# Mutations of a minibinder against a tetracycline repressor-like domain

The surface covered by the binder was largely helical, with aromatic and aliphatic side chains bordered by lysines and an arginine. It belonged to a tetracycline repressor-like C-terminal domain-containing protein from Cytophagales. All structures and binding effects described here were computed, and none was measured.

Target sequence: MEKGKKSAKKKKPTINTDQIKAMYIEYVLEHEKKPASVYKFCKAIGIKEDAFYKSYGSFKALEKAIWQEYAETTIRRLKEDSNYPSFSAREKVLAFYFTLVESLKEDRSFVIFQLKKWKIPAAPPAFIRKFRKVFNVWAEEVIEEGKSSNEIAKRPYLDKRYGTILWFHMHFILKFWSKDDSPEFEKTDEAIEKSVNLAFDLIGKGVIDNAFEFGKFLFQQTKD

Starting binder: MFEFLSFRENLRRAFYYFRRYRRLEASGDTSRRARRRRDFLLNIAIMYAHFAPLSPVVDEVLR

The two are predicted to dock like this:
């Protein structure tokens, strides 16, 4: 009875971007699709439409910001370790993938839902575009440090693709993690350790020549 | 997308896309579109070449 009278003086609370992101994630998981419109989403979560547009021009922009924050949170947590600057390039890559999986675990259902749209690592969907920009900055730093310390081989033309290789490796880890049903995703931790060590043997220690010769051998075995 | 490809299948695809890359390179087309297509084909070839040795790791861990 009397509650309705206060609506005329009641201002909707100011909502921050973290709350908008959380409510969007919940909406998508409950409905198994994005909202039909920004208007309907804002009505469903009790905010003014202009409060949404202050931060995001569309759901595409919101999804890019959610994924950008996943990348930024991962890098921030990674660098909070006072030992991180002394890590080798291999150790930095290992720590990144472990920290990424841990950072994504809170939103696992949403992350898996979106990853279904990312079928081919070489053709990433729009939602991960800002994540990739953050990732590329970090990856280039690690690769340049590894080249300077001679941990990563300097190979004209090929070494310009090491960042892309780490990007494809990230997709491999996320795909593995999405299918991992072990307690605490222990199998993903093992996959990260073994796969990154193998990858660094490919980019850091002349193993690329051995892998190339082995691939030629296998190609000859399958036919010519 | 649900399943990981075998070592042999990854390698077969790597060579398939690498041959397509080389064929386009040999055409001599210097247009921007051709350069982008060559770059894309090479990235796909590199992707499958990178995934091929990871297949045994998947098999071992999921065993």
């Amino acid at each position: 009875m009397e509650k309705g009278k206060k609506s005329a003086k009641k201002k909707k609370p100011t909502i921050n971007t973290d709350q908008i992101k959380a409510m969007y994630i919940e909406y998508v998981l409950e409905h198994e699709k994005k909202p039909a419109s920004v208007y309907k989403f804002c009505k469903a979560i009790g905010i003014k439409e202009d409060a949404f547009y202050k931060s995001y021009g569309s759901f595409k922009a919101l999804e890019k910001a959610i994924w950008q924050e996943y990348a930024e949170t991962t890098i921030r947590r990674l660098k909070e370790d006072s030992n991180y600057p002394s890590f080798s390039a291999r150790e930095k890559v290992l720590a990144f993938y472990f920290t990424l999986v841990e950072s994504l675990k809170e939103d696992r259902s949403f992350v898996i839902f979106q990853l279904k749209k990312w079928k081919i690592p070489a053709a990433p969907p729009a939602f991960i575009r800002k994540f990739r920009k953050v990732f590329n900055v970090w990856a280039e730093e690690v690769i340049e440090e590894g080249k300077s310390s001679n941990e990563i081989a300097k190979r004209p033309y090929l070494d310009k693709r090491y960042g892309t290789i780490l990007w494809f490796h990230m997709h491999f880890i996320l795909k593995f993690w999405s299918k991992d049903d072990s307690p605490e995703f222990e199998k993903t931790d093992e996959a990260i350790e073994k796969s990154v060590n193998l990858a660094f043997d490919l980019i850091g220690k002349g193993v690329i020549d051995n892998a190339f010769e082995f691939g030629k051998f296998l190609f000859q075995q399958t036919k010519d | 997308m649900f399943e990981f490809l075998s070592f042999r299948e990854n390698l077969r695809r790597a060579f398939y896309y690498f041959r397509r890359y080389r064929r386009l390179e040999a055409s001599g087309d210097t247009s921007r579109r051709a350069r982008r297509r060559r770059d894309f084909l090479l990235n796909i070839a590199i992707m499958y070449a990178h995934f091929a040795p990871l297949s045994p790791v998947v098999d071992e861990v999921l065993r």

The 63-residue binder touched the target through an N-terminal loop and two helices. Residues numbered above 100 are always the target's. Each candidate was made from, and compared with, the best design so far.

## Arginine in place of Phe40 and Leu62

Once arginine was introduced in place of both Phe40 and Leu62, the predicted interaction persisted about unaltered. In the second helix, position 40 lost its contact with target Ala122, while Arg62 still lay against Phe176 and added a backbone hydrogen bond to Lys187. Arginine's long aliphatic stem may have stood in for leucine. Neither mutation was kept.

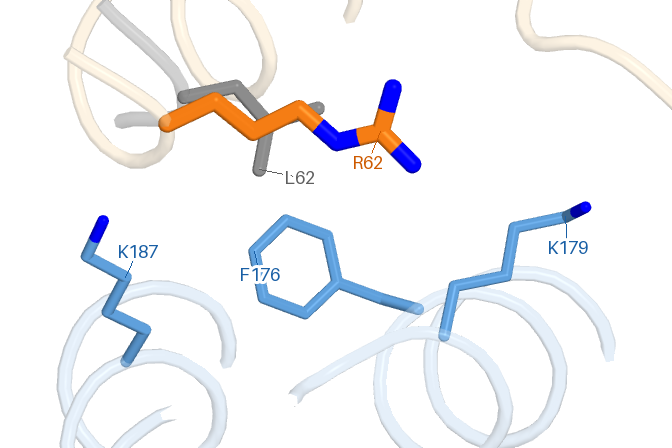
Arginine (orange) in place of Leu62 (gray), with target Phe176, Lys179 and Lys187 (blue). The close-ups each come from a single predicted structure, whose polar contacts are dashed; some don't hold up in repeat predictions, and the text doesn't count them.

## Leucine in place of Phe7, aspartate in place of Asn43

With these mutations, the binder was predicted to bind much as before. Asp43 turned a hydrogen bond with target Arg161 into a salt bridge, but the smaller Leu7, in the first helix, no longer reached Leu218. The effects may have cancelled, and the pair was dropped.

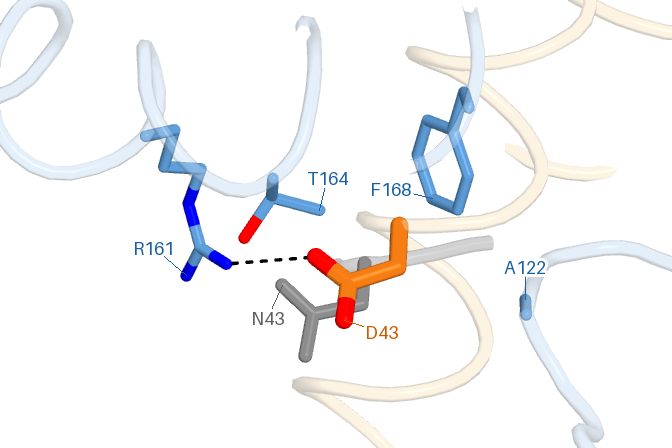
Aspartate in place of Asn43, with target Arg161 and Phe168.

## Glutamate in place of Phe2, leucine in place of Ile46, isoleucine in place of Val57

For this candidate, predicted association was favored over the best design so far. Glu2 made a backbone hydrogen bond to target Lys175, which phenylalanine had only grazed, and its charge plausibly suited the nearby lysines. Ile57, one carbon larger than valine, settled against Lys194 and Ser195, while Leu46 kept Arg161 but lost Ile165. All three were carried forward, their separate contributions unknown.

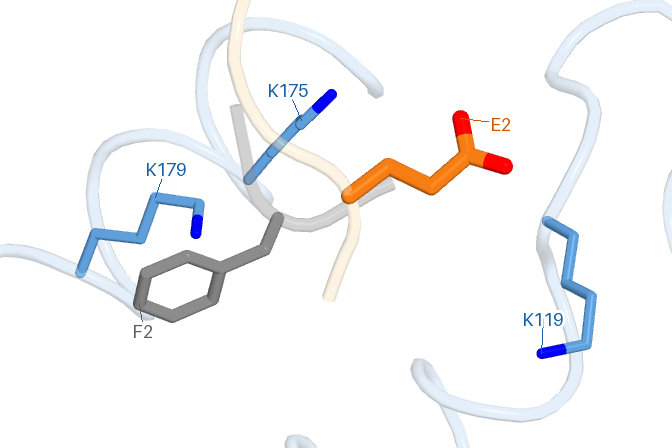
Glutamate in place of Phe2, with target Lys119, Lys175 and Lys179.

## Serine in place of Glu3, isoleucine in place of Phe18, lysine in place of Leu42

When the binder carried these mutations, its predicted affinity fell sharply, and they were discarded. No reliable bound arrangement emerged, so new contacts could not be assigned. Glu3 had made a backbone hydrogen bond to target Lys175, and Phe18 had no steady partner. Leu42 had rested against Arg161, which might repel a lysine.

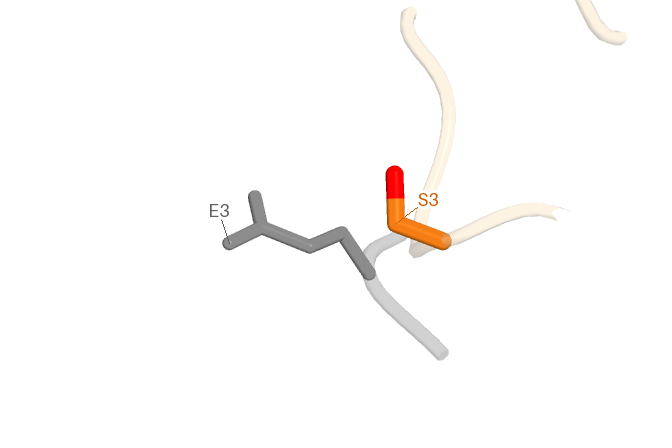
Serine in place of Glu3, laid onto the earlier design's pose.

## Leucine in place of Asn43, tyrosine in place of His50 and Leu62

Introducing these second-helix mutations gave roughly steady predicted binding. Tyr50 reproduced histidine's contacts with target Ile165 and His169, including the hydrogen bond, and Tyr62 stayed on Phe176. Leu43 gained Ala122 but gave up the hydrogen bond to Arg161, which also lost binder Asp39 and Leu42. None was retained.

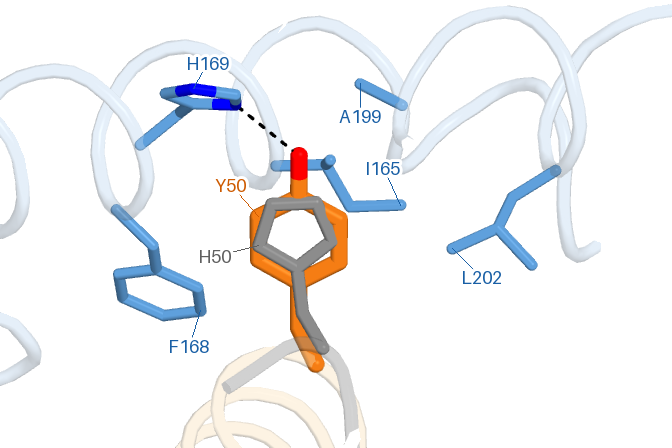
Tyrosine in place of His50, with target Ile165 and His169.

## Glutamine in place of Phe4, serine in place of Asp39, histidine in place of Leu62

Once these were introduced, the modelled interaction weakened greatly, and the candidate was rejected. Phe4 had nestled among target Phe172, Lys175, Phe176 and Lys179, none of which polar Gln4 held. Ser39 lost the salt bridge to Arg161, and His62 retained only Phe176. Losing the aromatic packing was a likely cause, though not an isolated one.

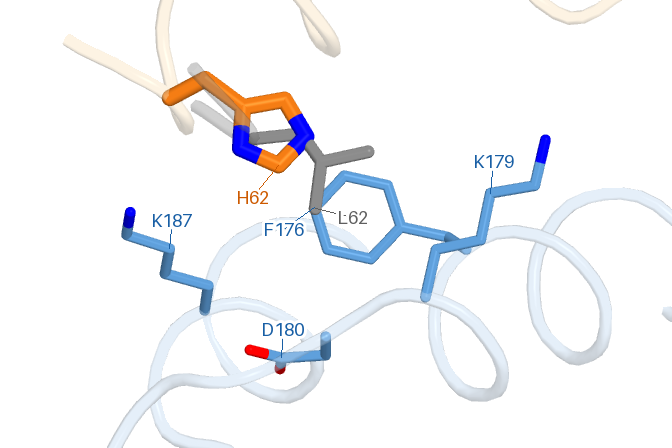
Histidine in place of Leu62, with target Phe176, Lys179 and Lys187.

## Phenylalanine in place of Glu3, tyrosine in place of Phe15

So altered, the binder was predicted to bind less readily. Phe3 lay against target Lys175 and Lys179, and Tyr15 reached Leu218 and Phe219, but positions 2 and 3 lost their backbone hydrogen bonds to Lys175. The added packing apparently did not compensate for the disturbed loop, and both mutations were dropped.

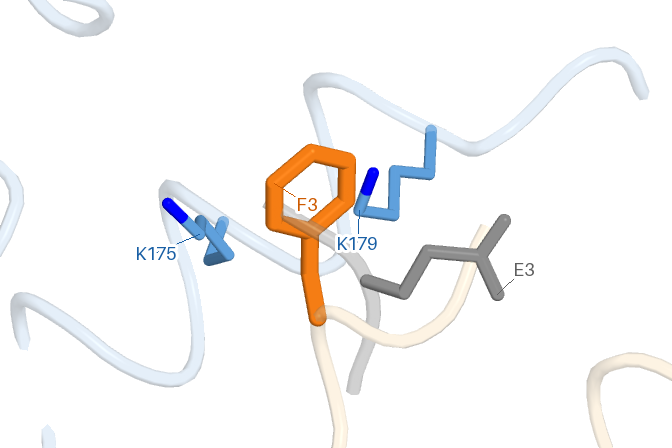
Phenylalanine in place of Glu3, with target Lys175 and Lys179.

## Arginine in place of Phe15, alanine in place of Pro53

For the binder carrying this pair, computed association was favored, and both mutations were carried forward. Direct contacts explained little: Arg15 only brushed target Phe217, and Ala53, like proline, scarcely met Leu198 and Leu202. Removing proline may have regularized the second helix, where Ile44 gained Ala122 and His50 gained Ala199. Glu2 also added a backbone hydrogen bond to Lys179.

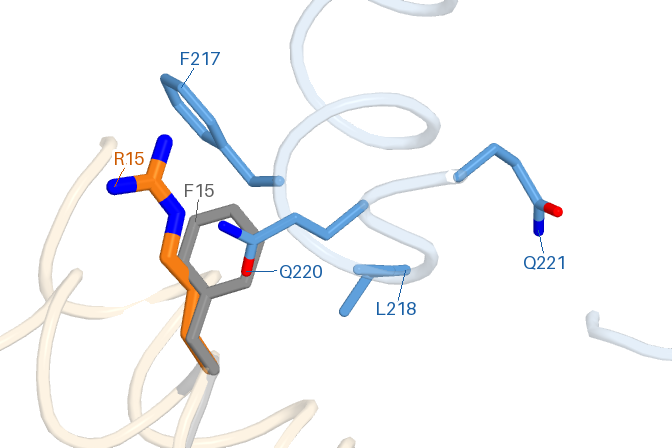
Arginine in place of Phe15, with target Phe217 and Leu218.

## Methionine in place of Glu2, threonine in place of Ser27, tyrosine in place of Leu54

When the binder carried these, its expected affinity held about steady. Tyr54 preserved leucine's packing and hydrogen-bonded to target His169, but His50 let go of that residue, suggesting an exchange of partners. Met2 reached Lys119 while losing the backbone bond to Lys179, and position 27 stayed out of contact. None was kept.

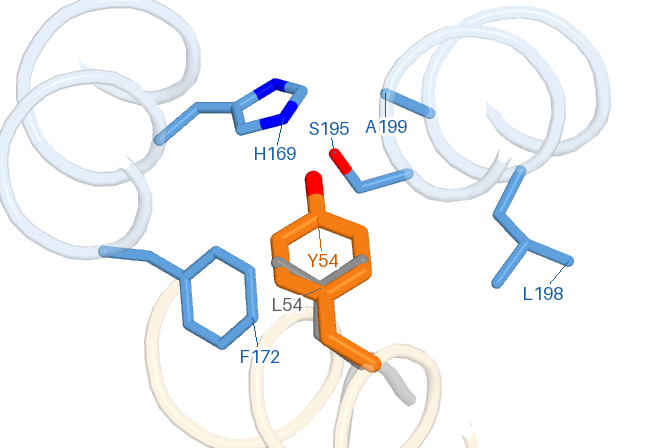
Tyrosine in place of Leu54, with target His169, Phe172 and Ser195.

## Serine in place of Leu11, asparagine in place of Met47

Introducing these gave much looser predicted binding, and both were discarded. Ser11 lost leucine's contact with target Phe217. Asn47 still met Pro121 and Phe168 but no longer Ala122, and burying an amide against this nonpolar patch was probably costly. Either mutation could have dominated.

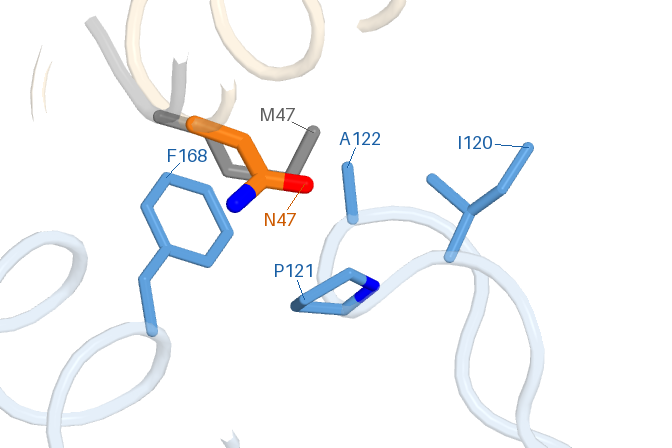
Asparagine in place of Met47, with target Pro121, Ala122 and Phe168.

## Histidine in place of Ile57, aspartate in place of Glu60

Once this pair was introduced, the predicted interaction weakened severely. Ile57 had fitted against target Ala191, Lys194 and Ser195, whereas histidine only skimmed Lys194 and Leu198. Asp60 kept the negative charge but lost the salt bridge to Lys194, presumably because it was shorter. Neither was retained.

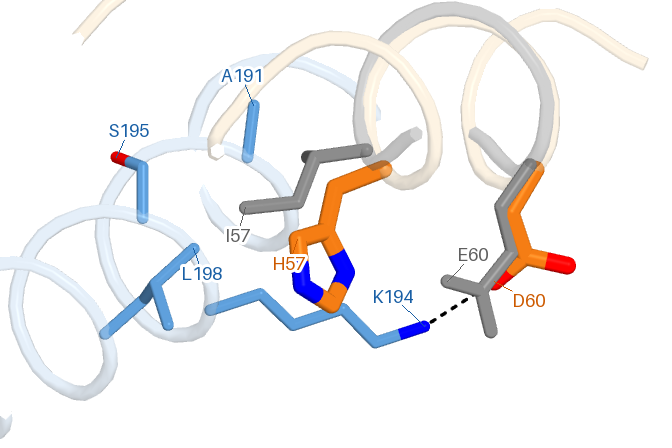
Histidine and aspartate in place of Ile57 and Glu60, with target Ala191, Lys194 and Ser195.

## Phenylalanine in place of Met1, isoleucine in place of Asn43 and Ala53

With these mutations, the binder was expected to bind less readily, and they were set aside. Phe1 newly reached target Leu174 and Ser178, Ile43 met Phe168, and Ile53 pressed against Leu198 and Leu202. However, the hydrogen bonds from Asn43 to Arg161 and from Met1 to Lys179, a backbone contact, disappeared. The β-branched isoleucines may also have suited the helix poorly.

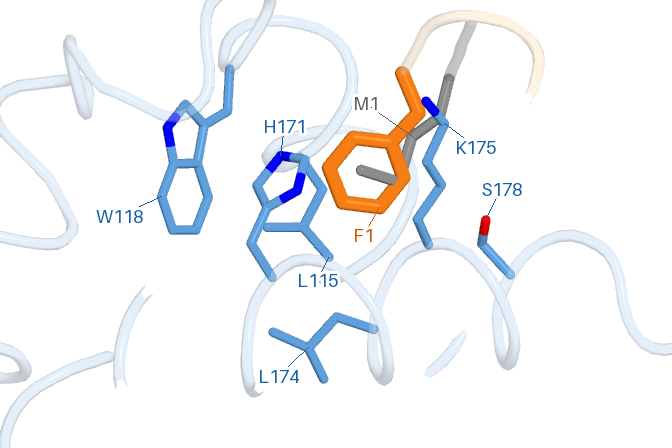
Phenylalanine in place of Met1, with target Leu115, His171 and Leu174.

## Histidine in place of Arg19, threonine in place of Ile44

For this candidate, predicted association was on par with the best design so far, which stayed unchanged. Neither residue at position 19 held the target. Thr44 largely withdrew from target Ala122, suggesting that isoleucine's contact there contributed little.

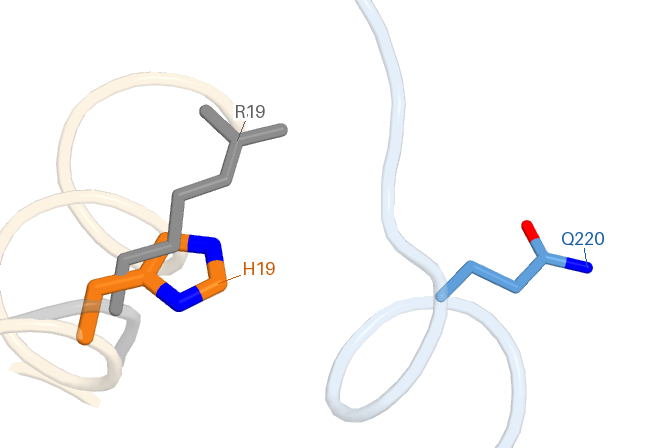
Histidine in place of Arg19, with target Gln220.

## Aspartate in place of Glu3 and Phe4, tyrosine in place of Ala53

When the binder carried these, its computed affinity fell steeply, and the candidate was rejected. Asp4 formed a salt bridge with target Lys179 but abandoned Phe172 and Phe176, and positions 2 and 3 lost their backbone hydrogen bonds. Tyr53 bonded to the Leu198 backbone and reached Phe214, seemingly too little to offset the loosened loop.

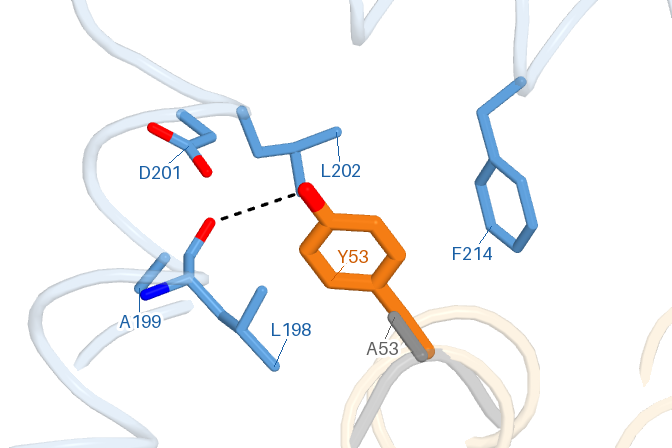
Tyrosine in place of Ala53, with target Leu198, Leu202 and Phe214.

## Leucine in place of Met1 and Val61, methionine in place of Leu62

Introducing these left predicted binding about steady. Leu61 and Met62, still nonpolar, both stayed on target Phe176, and Leu61 added Ala191. Leu1 lost nearly all of methionine's contacts, which were therefore perhaps dispensable or compensated. None was kept.

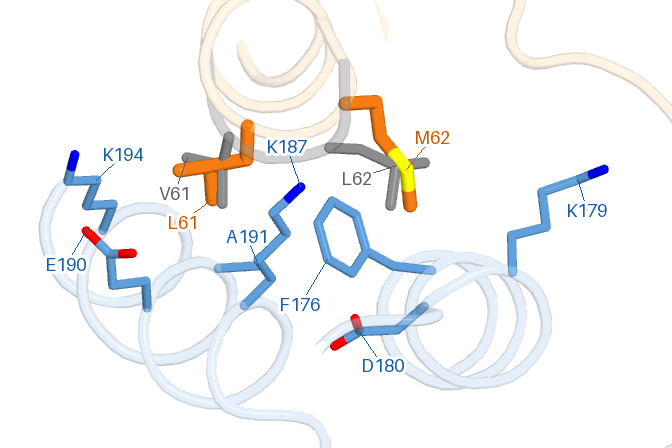
Leucine and methionine in place of Val61 and Leu62, with target Phe176, Lys179 and Lys187.

## Phenylalanine in place of Leu11, leucine in place of Asn43, tyrosine in place of Ile57

Once these were introduced, the modelled interaction weakened greatly, and they were discarded. No dependable complex was obtained. Because Leu43 had been tolerated in an earlier candidate, crowding by the new rings seemed the likelier cause, either where Leu11 had met target Phe217 or where Ile57 had met Ala191, Lys194 and Ser195.

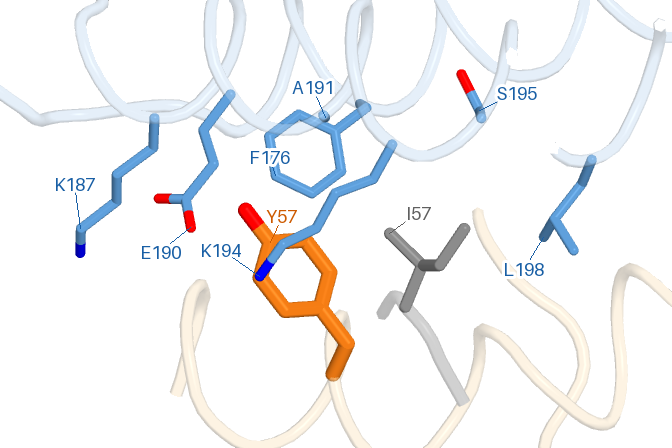
Tyrosine in place of Ile57, with target Ala191, Lys194 and Ser195.

## The resulting design and the target's preferences

The best design overall carried Glu2, Arg15, Leu46, Ala53 and Ile57, and was predicted to bind far better than the starting binder.

Final sequence: MEEFLSFRENLRRARYYFRRYRRLEASGDTSRRARRRRDFLLNIALMYAHFAALSPIVDEVLR

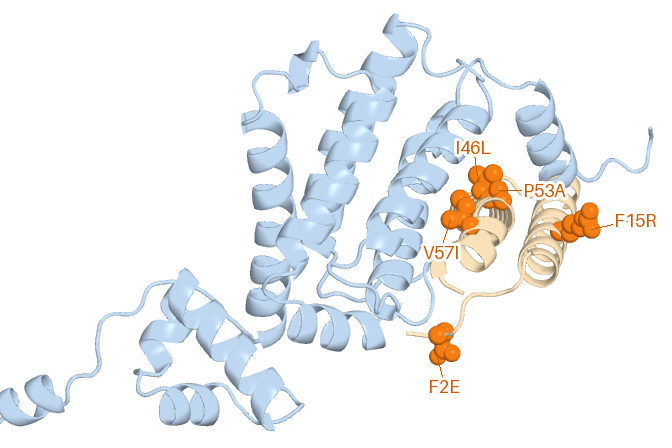
The final complex, with the target pale blue, the binder pale orange and the mutated side chains as orange spheres.

The predictions favored a nonpolar center with polar partners at its edges, although every candidate combined mutations, so single-position preferences remained inferences. The strongest cases were for aromatic Phe4 on target Phe172 and Phe176, hydrophobic Met47 on Pro121 and Phe168, and aliphatic residues at positions 11 and 57. Phe51 and Val58 also lined the center but were never varied. At the edges, acidic Glu3, Asp39 and Glu60 paired with target Lys179, Arg161 and Lys194, respectively, and the N-terminal loop made backbone hydrogen bonds to Lys175 and Lys179.

The predictions tolerated tyrosine at positions 50 and 54, and arginine, tyrosine or methionine at 62. They disfavored candidates with polar residues at 4, 11 or 47, rings at 57, bulky residues at 53, a shorter acid at 60, or a lysine facing target Arg161. Extra packing brought no predicted gain when it came at the expense of the loop's hydrogen bonds.